# A nanobody against the helical face of PhnG

How do you grip a surface made largely of helices? Their backbone hydrogen bonds are mostly spoken for, so a binder must fit around side chains, some oily and some polar, or find free backbone where a helix gives way to a loop. That was the problem posed by this site on PhnG, a phosphonate C-P lyase system protein from a Chloroflexota bacterium.

The target sequence: MRDSVTGILSRSPSTTVCALAAQALSMVSDPSVVVLSGPKVAMVQLRIQESVADTVFNGGEVLVTETRLELNGVFGFGMVIGDQPEYATALAVLDALGRIDGPHRAYMTDAVADLARALTTKHQREFAASNSTKVAFDTF

The starting nanobody: QVQLQESGGGLVQAGGSLRLSCAASGNISSFSFTGWYRQAPGKEREFVAGIARDSTAYADSVKGRFTISRDNAKNTVYLQMNSLKPEDTAVYYCAARSLSDLRRYWGQGTQVTVSS

A model of the two together, with the target as the first chain:
Amino acid sequence: MRDSVTGILSRSPSTTVCALAAQALSMVSDPSVVVLSGPKVAMVQLRIQESVADTVFNGGEVLVTETRLELNGVFGFGMVIGDQPEYATALAVLDALGRIDGPHRAYMTDAVADLARALTTKHQREFAASNSTKVAFDTF
Amino acid sequence: QVQLQESGGGLVQAGGSLRLSCAASGNISSFSFTGWYRQAPGKEREFVAGIARDSTAYADSVKGRFTISRDNAKNTVYLQMNSLKPEDTAVYYCAARSLSDLRRYWGQGTQVTVSS
């Protein structure tokens, strides 16, 4: 698990992550935003490294949307599967904001914690529903 | 081009309440963020409150006293300000932002003056 924040954001609804980014950015005083590239759709080649021979194979191609920007001179990068320009931009904004001090940091920390709880609650609900259905069938 | 127009400012005694309104000429629900900022004389403009879909955020200095809300049918954002203090005296600006172009749109501002 590389980064619990990144994992939470990538598993959360895109509209919620976009709202989080827009809110957090708006808490920064007079932000200087420079778009370096995108949002743009690109094809990314999956590379599979064979562990025995150190050989790389083409595992296929995936459509992604990428955004690169600087926020107050701090680089941000966002990439998502599919054609999702606003989501890629949201991730780039949040990536840069994660390295910038300010009142947005507490907001982002709390918002990510709320998303993590929502993901945990969703998992518990799905587990309970599965067990409830199983018991019902067993009593027939 | 979106135009934002604030109203509801004025003079109020400390401990009092005001409700600010921000009417938009375009579809306000198309913005990723709408919110309020304020600027006191000789100070930088600061974030007060924002709303983005189901999420709200407040500056620490106004938490528990101010409430932001949005009425998409009226194309309007509101700031309910309770328990006002002299420190709340400022020009209040409505703002909107879209992630699609990252541009922030400003209203003209409305003066709020809180006297002791």
């Amino acid at each position: 698990m590389r980064d619990s924040v990144t994992g939470i954001l990538s598993r959360s609804p895109s509209t919620t992550v976009c709202a989080l980014a827009a809110q957090a950015l708006s808490m920064v005083s007079d932000p200087s935003v420079v778009v370096l590239s995108g949002p743009k759709v690109a094809m990314v080649q999956l590379r599979i490294q064979e562990s025995v021979a150190d050989t790389v194979f083409n595992g296929g191609e995936v459509l992604v949307t990428e955004t690169r920007l600087e926020l107050n001179g701090v680089f941000g990068f966002g990439m998502v599967i599919g054609d999702q320009p606003e989501y890629a931009t949201a991730l780039a904004v949040l990536d840069a904001l994660g390295r910038i001090d300010g009142p947005h940091r507490a907001y982002m920390t709390d918002a990510v914690a709320d998303l993590a709880r929502a993901l945990t609650t969703k998992h518990q609900r799905e587990f309970a529903a599965s067990n409830s259905t199983k018991v019902a069938f067993d009593t027939f | 081009q979106v135009q934002l127009q604030e109203s509801g400012g004025g003079l109020v005694q400390a401990g009092g309440s005001l409700r600010l309104s921000c009417a938009a000429s375009g579809n306000i629900s198309s913005f990723s963020f709408t919110g309020w900022y304020r600027q006191a004389p000789g100070k930088e403009r600061e974030f007060v409150a924002g709303i983005a879909r189901d999420s709200t955020a407040y500056a620490d200095s106004v938490k528990g006293r101010f409430t932001i809300s949005r009425d998409n049918a009226k194309n309007t954002v509101y700031l309910q300000m309770n328990s006002l203090k002299p420190e709340d005296t400022a020009v209040y600006y409505c703002a909107a932002r879209s992630l699609s172009d990252l541009r922030r749109y400003w209203g003209q501002g409305t003066q709020v003056t809180v006297s002791s």

All structures and binding effects here were computed, and none was measured. Residues are numbered sequentially along each chain, without an antibody numbering scheme. Each trial mutated the parent, meaning the best binder so far.

## The CDRs on the helical face

Trial 1 combined S32->I in CDR1 with A52->S in CDR2. S32 had grazed the target's A22 and E86, and A52 had rested on its A19. After these mutations, the binder likely bound far more loosely, and it had no reliable pose. A bulkier 32 or a hydroxyl against alanine could have been responsible.

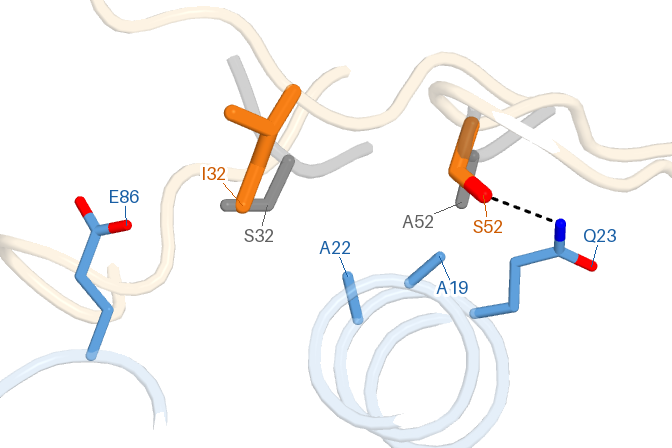
A52->S and S32->I near target A19, A22, Q23 and E86, with old side chains gray, new ones orange and target residues blue. The close-ups each come from a single predicted structure, whose polar contacts are dashed; some don't hold up in repeat predictions, and the text doesn't count them.

Trial 2 made L99->G and R104->F in CDR3. L99 had nestled among the target's C18, A22, E86 and A90, while R104 had only brushed S26, V28, D30 and P31. According to the prediction, the variant bound far worse, with no dependable placement. Removing leucine plausibly emptied a hydrophobic contact, though the lost arginine may also have mattered.

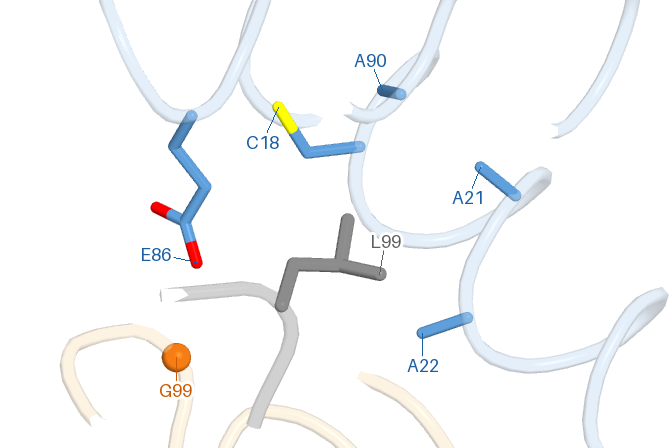
L99->G, laid onto the parent's pose, with target C18, A21, A22, E86 and A90.

Trial 3 paired R97->K with S100->P, also in CDR3. R97 had lain against the target's L25 and hydrogen-bonded to its S26; S100 had hardly reached E86. The modelled complex appeared less stable. Lysine barely met L25 and S26, while proline gained the target's P39, P85 and E86. Perhaps that packing could not offset a disturbed loop.

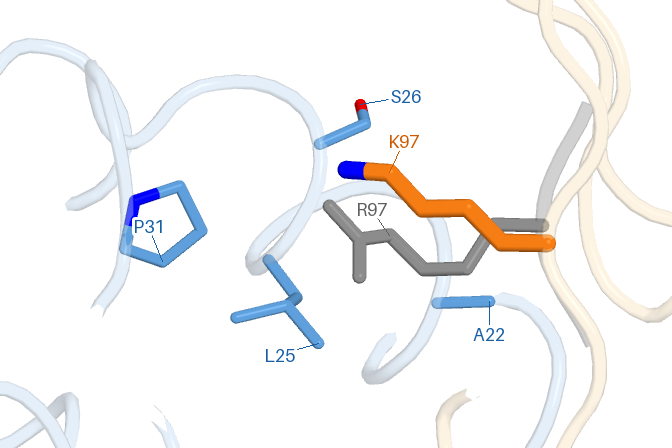
R97->K beside target A22, L25, S26 and P31.

Trial 4 replaced the same arginine, R97->Y, alongside I51->P in CDR2, where isoleucine had skimmed the target's Q23. The pair severely impaired predicted binding and left no trustworthy pose. Proline may have distorted the strand entering CDR2, or the tyrosine ring may not have fitted.

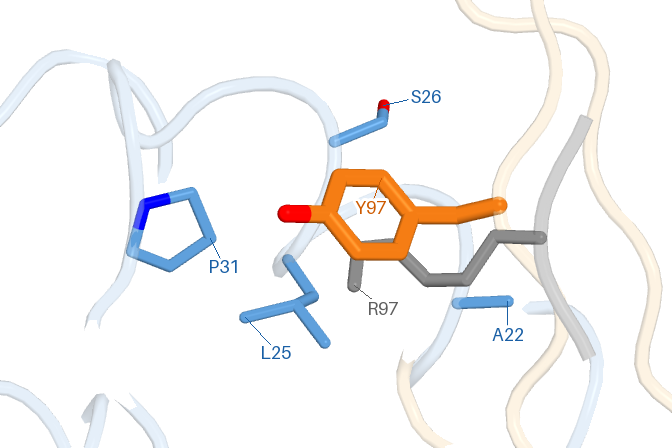
R97->Y with target A22, L25, S26 and P31.

## CDR2 and its neighbours around Q23

Trial 5 brought G50->A and R53->P. The binder's G50 had hydrogen-bonded through its backbone to the target's Q23, and R53 had leaned on T15. The variant was predicted to associate far less readily, without a convincing pose. Even a methyl might crowd so close an approach, but proline could equally have bent CDR2.

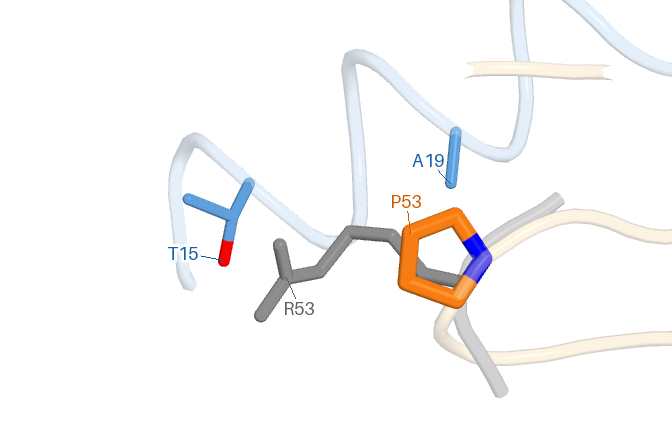
R53->P, laid onto the parent's pose, near target T15 and A19.

Trial 6 tried G50->Q, again at the backbone contact with the target's Q23, plus S32->A, at the light contact with A22 and E86. This binder was expected to bind much less tightly, and no pose was credible. As serine to alanine is a small change, my suspicion falls on the glutamine's bulk.

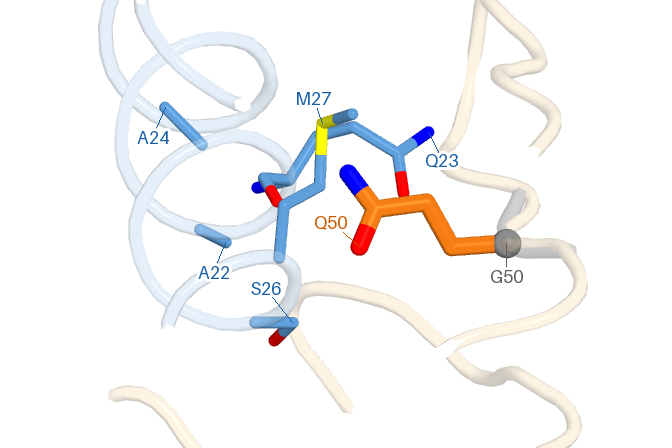
G50->Q, laid onto the parent's pose, among target A22, Q23, A24, S26 and M27.

Trial 7 made F33->Y in CDR1 and S55->K in CDR2. F33 had covered the target's A22, Q23 and S26, and S55 had hydrogen-bonded to its Y107. Afterwards, the binder likely bound far more loosely. Tyrosine kept the same partners, lysine traded Y107 for a backbone bond to Q23, and the binder's R97 lost its bond to S26. An added hydroxyl or charge may have been costly to bury.

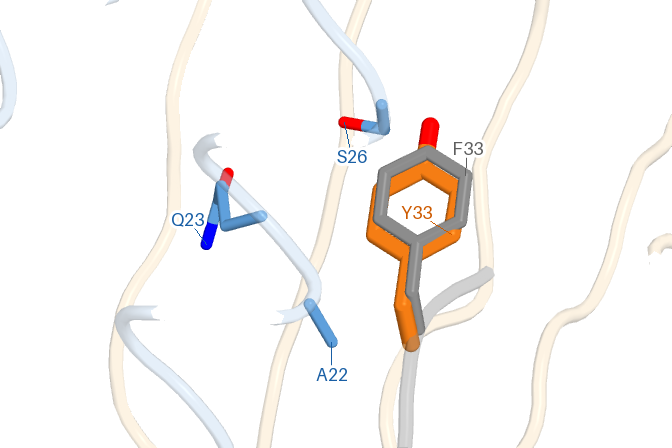
F33->Y against target A22, Q23 and S26.

Trial 8 joined S32->V, at the serine grazing the target's A22 and E86, with R53->L, at the arginine on its T15. According to the prediction, the variant bound better, and it became the parent. Valine settled onto A22, and leucine onto the target's T16 and A19. Both put nonpolar carbon against small helical side chains, a plausible source of the gain, though their shares were not separated.

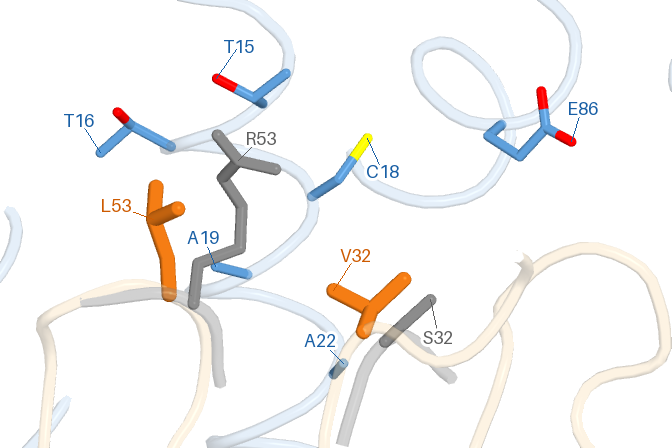
R53->L and S32->V with target T15, T16, C18, A19, A22 and E86.

## CDR3 and the target's loop and strands

Trial 9 made V32->S and R97->G. Valine had sat on the target's A22, and arginine on A22 and L25, with its hydrogen bond to S26. The modelled complex appeared more stable, so this became the parent, retaining L53.

Serine returned to its faint contacts, and glycine held none steadily. In the binder's framework, however, Y37 now pressed on the target's S26 and S29, and R45 made a backbone hydrogen bond to S29. Some helix packing by the binder's F33, L53 and A57 was lost. I infer that removing the side chain at 97 let the binder settle toward the target's loop, which lysine and tyrosine might not have allowed. The arginine's hydrogen bond was evidently dispensable.

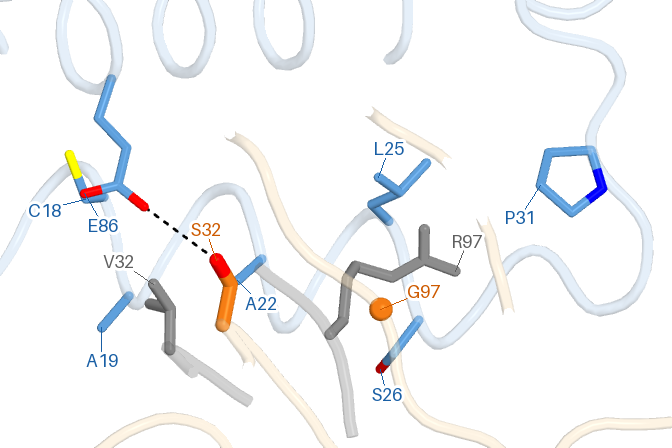
V32->S and R97->G with target C18, A19, A22, L25, S26, P31 and E86.

Trial 10 coupled F33->V with L102->M in CDR3. F33 had rested on the target's A22 and S26, and L102 on its V33 and T89. The pair impaired predicted binding. Both kept their partners, with valine adding the target's Q23 and methionine its V93. But the binder's Y37 left S29, and R45 lost a salt bridge to the target's D30, so local gains may have cost grip on the loop.

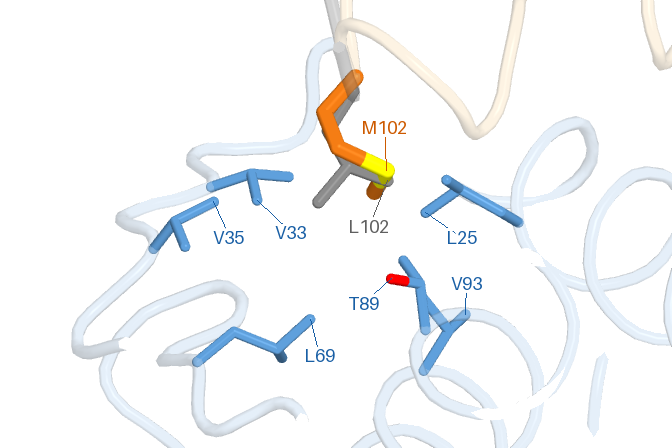
L102->M among target L25, V33, V35, L69, T89 and V93.

Trial 11 made G50->N and R104->S. G50 still bonded to the target's Q23, and R104 by now hydrogen-bonded to the backbone of its L25, V28 and S29 while lying on P31. The variant was predicted to associate far less readily, with no reliable pose. Arginine suits backbone carbonyls at a helix end, which serine could hardly reach, and asparagine may have crowded position 50.

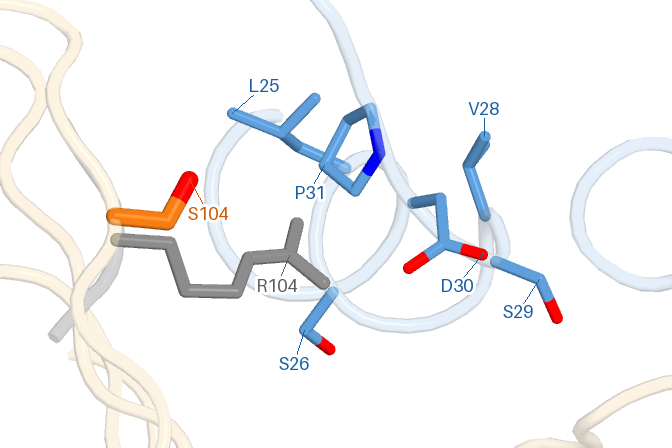
R104->S beside target L25, S26, V28, S29, D30 and P31.

Trial 12 swapped two leucines for their isomer, L53->I and L102->I. They had touched the target's A19 and its V33 and T89, respectively. This binder was expected to bind less tightly. I53 had no lasting contact, I102 exchanged T89 for V35, and the binder's S55 lost its bond to Y107. Branching nearer the backbone probably changed the fit.

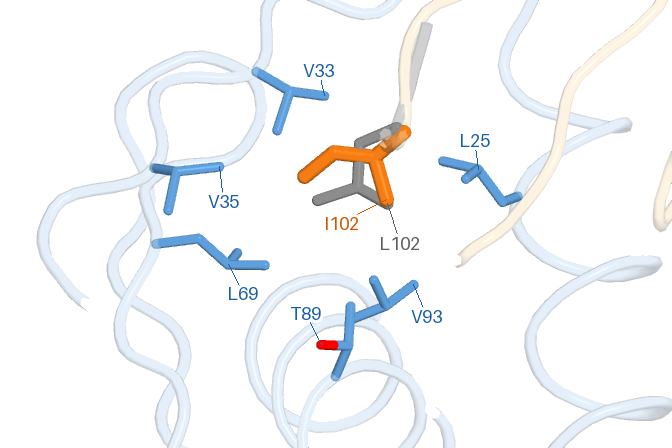
L102->I with target L25, V33, V35, L69, T89 and V93.

## The flanks at Y107 and V33

Trial 13 made I51->T and S55->F. I51 had skimmed the target's Q23, and S55 had hydrogen-bonded to both Q23 and Y107. Afterwards, the binder likely bound about as before, and the parent stayed. Phenylalanine spread over the target's T16, A19, L20, Q23 and Y107, while the binder's T51 and A52 made backbone bonds to Q23, and its T56 one to Y107. These may simply have compensated for the serine's bonds.

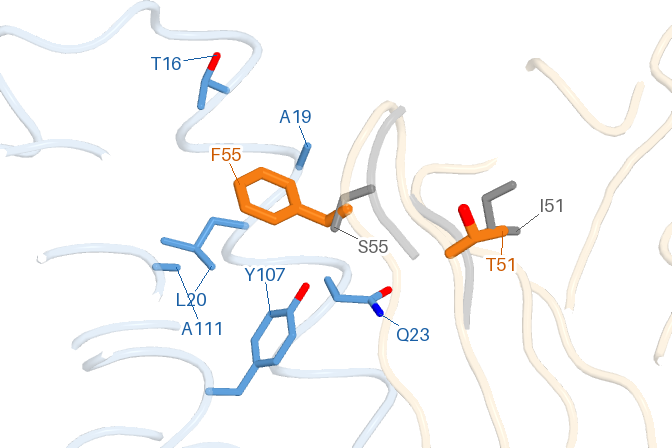
S55->F and I51->T with target T16, A19, L20, Q23, Y107 and A111.

Trial 14 combined S55->D, at the serine bridging the target's Q23 and Y107, with L102->M, at the leucine on its V33 and T89. According to the prediction, the variant bound worse. Aspartate preserved the hydrogen bonds, but methionine kept only V33, and the binder's Y37 and R104 both let go of the target's S29. A looser hold on the loop, or a partly buried charge, could explain it.

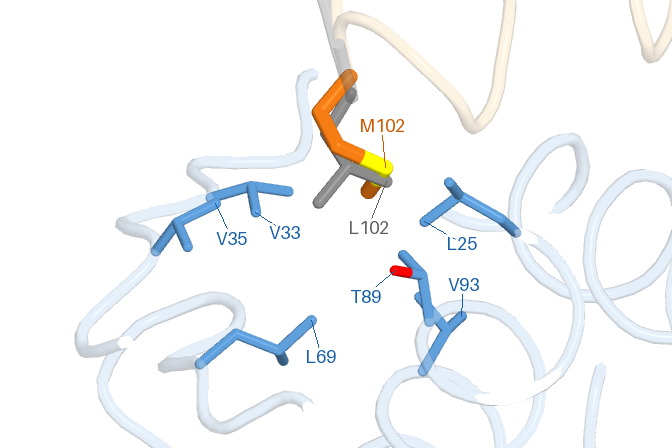
L102->M near target L25, V33, V35, L69, T89 and V93.

Trial 15 paired F33->V, at the ring on the target's A22 and S26, with L102->I, at the leucine on its V33 and T89. The modelled complex appeared less stable. Both retained their partners and valine added Q23, yet the binder's Y37 lost its packing on S26 and S29, and R45 its salt bridge to D30. This echoed trial 10, though neither trial isolated the valine.

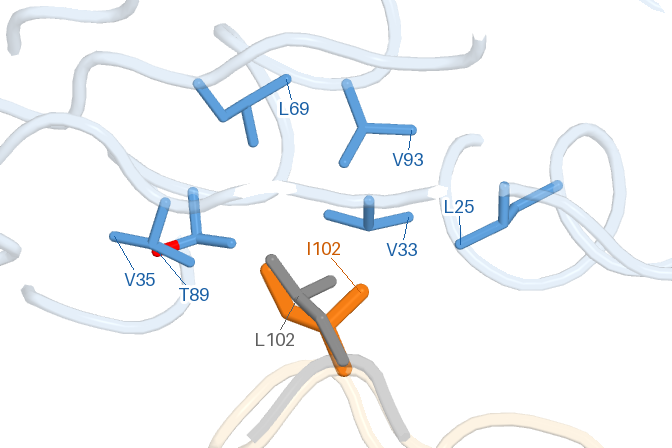
L102->I shown with target L25, V33, V35, L69, T89 and V93.

## What this surface asks of a binder

The best design came from trial 9. It differed from the start only by R53->L and R97->G, and was predicted to bind far better, with a confidently modelled interface.

Its sequence: QVQLQESGGGLVQAGGSLRLSCAASGNISSFSFTGWYRQAPGKEREFVAGIALDSTAYADSVKGRFTISRDNAKNTVYLQMNSLKPEDTAVYYCAAGSLSDLRRYWGQGTQVTVSS

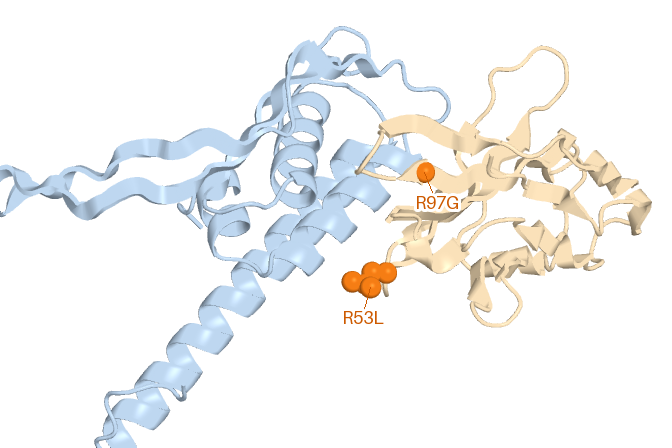
The whole final complex, with the target pale blue, the binder pale orange and side chains that differ from the start as orange spheres.

Since mutations came in pairs, these preferences are inferences. On the helices, the predictions favored nonpolar shapes: the binder's F33 over the target's A22 and S26, L53 on A19, L99 against C18, E86 and A90, and L102 reaching from T89 to the strand's V33. Near the target's Q23, they favored glycine at 50, alanine at 52 and an uncharged residue at 55, where serine also bonded to Y107.

Around the target's loop, they favored glycine at 97 and polar reach from its surroundings: the binder's Y37 to the backbone of S26, R45 to S29 and D30, and R104 to the backbone of L25, V28 and S29.

They disfavored variants with any side chain tried at 50, proline in CDR2, charge at 55, or substitutes for F33, L99, L102 or R104. Above all, they argued against buying new local contacts at the cost of the hold on the target's loop.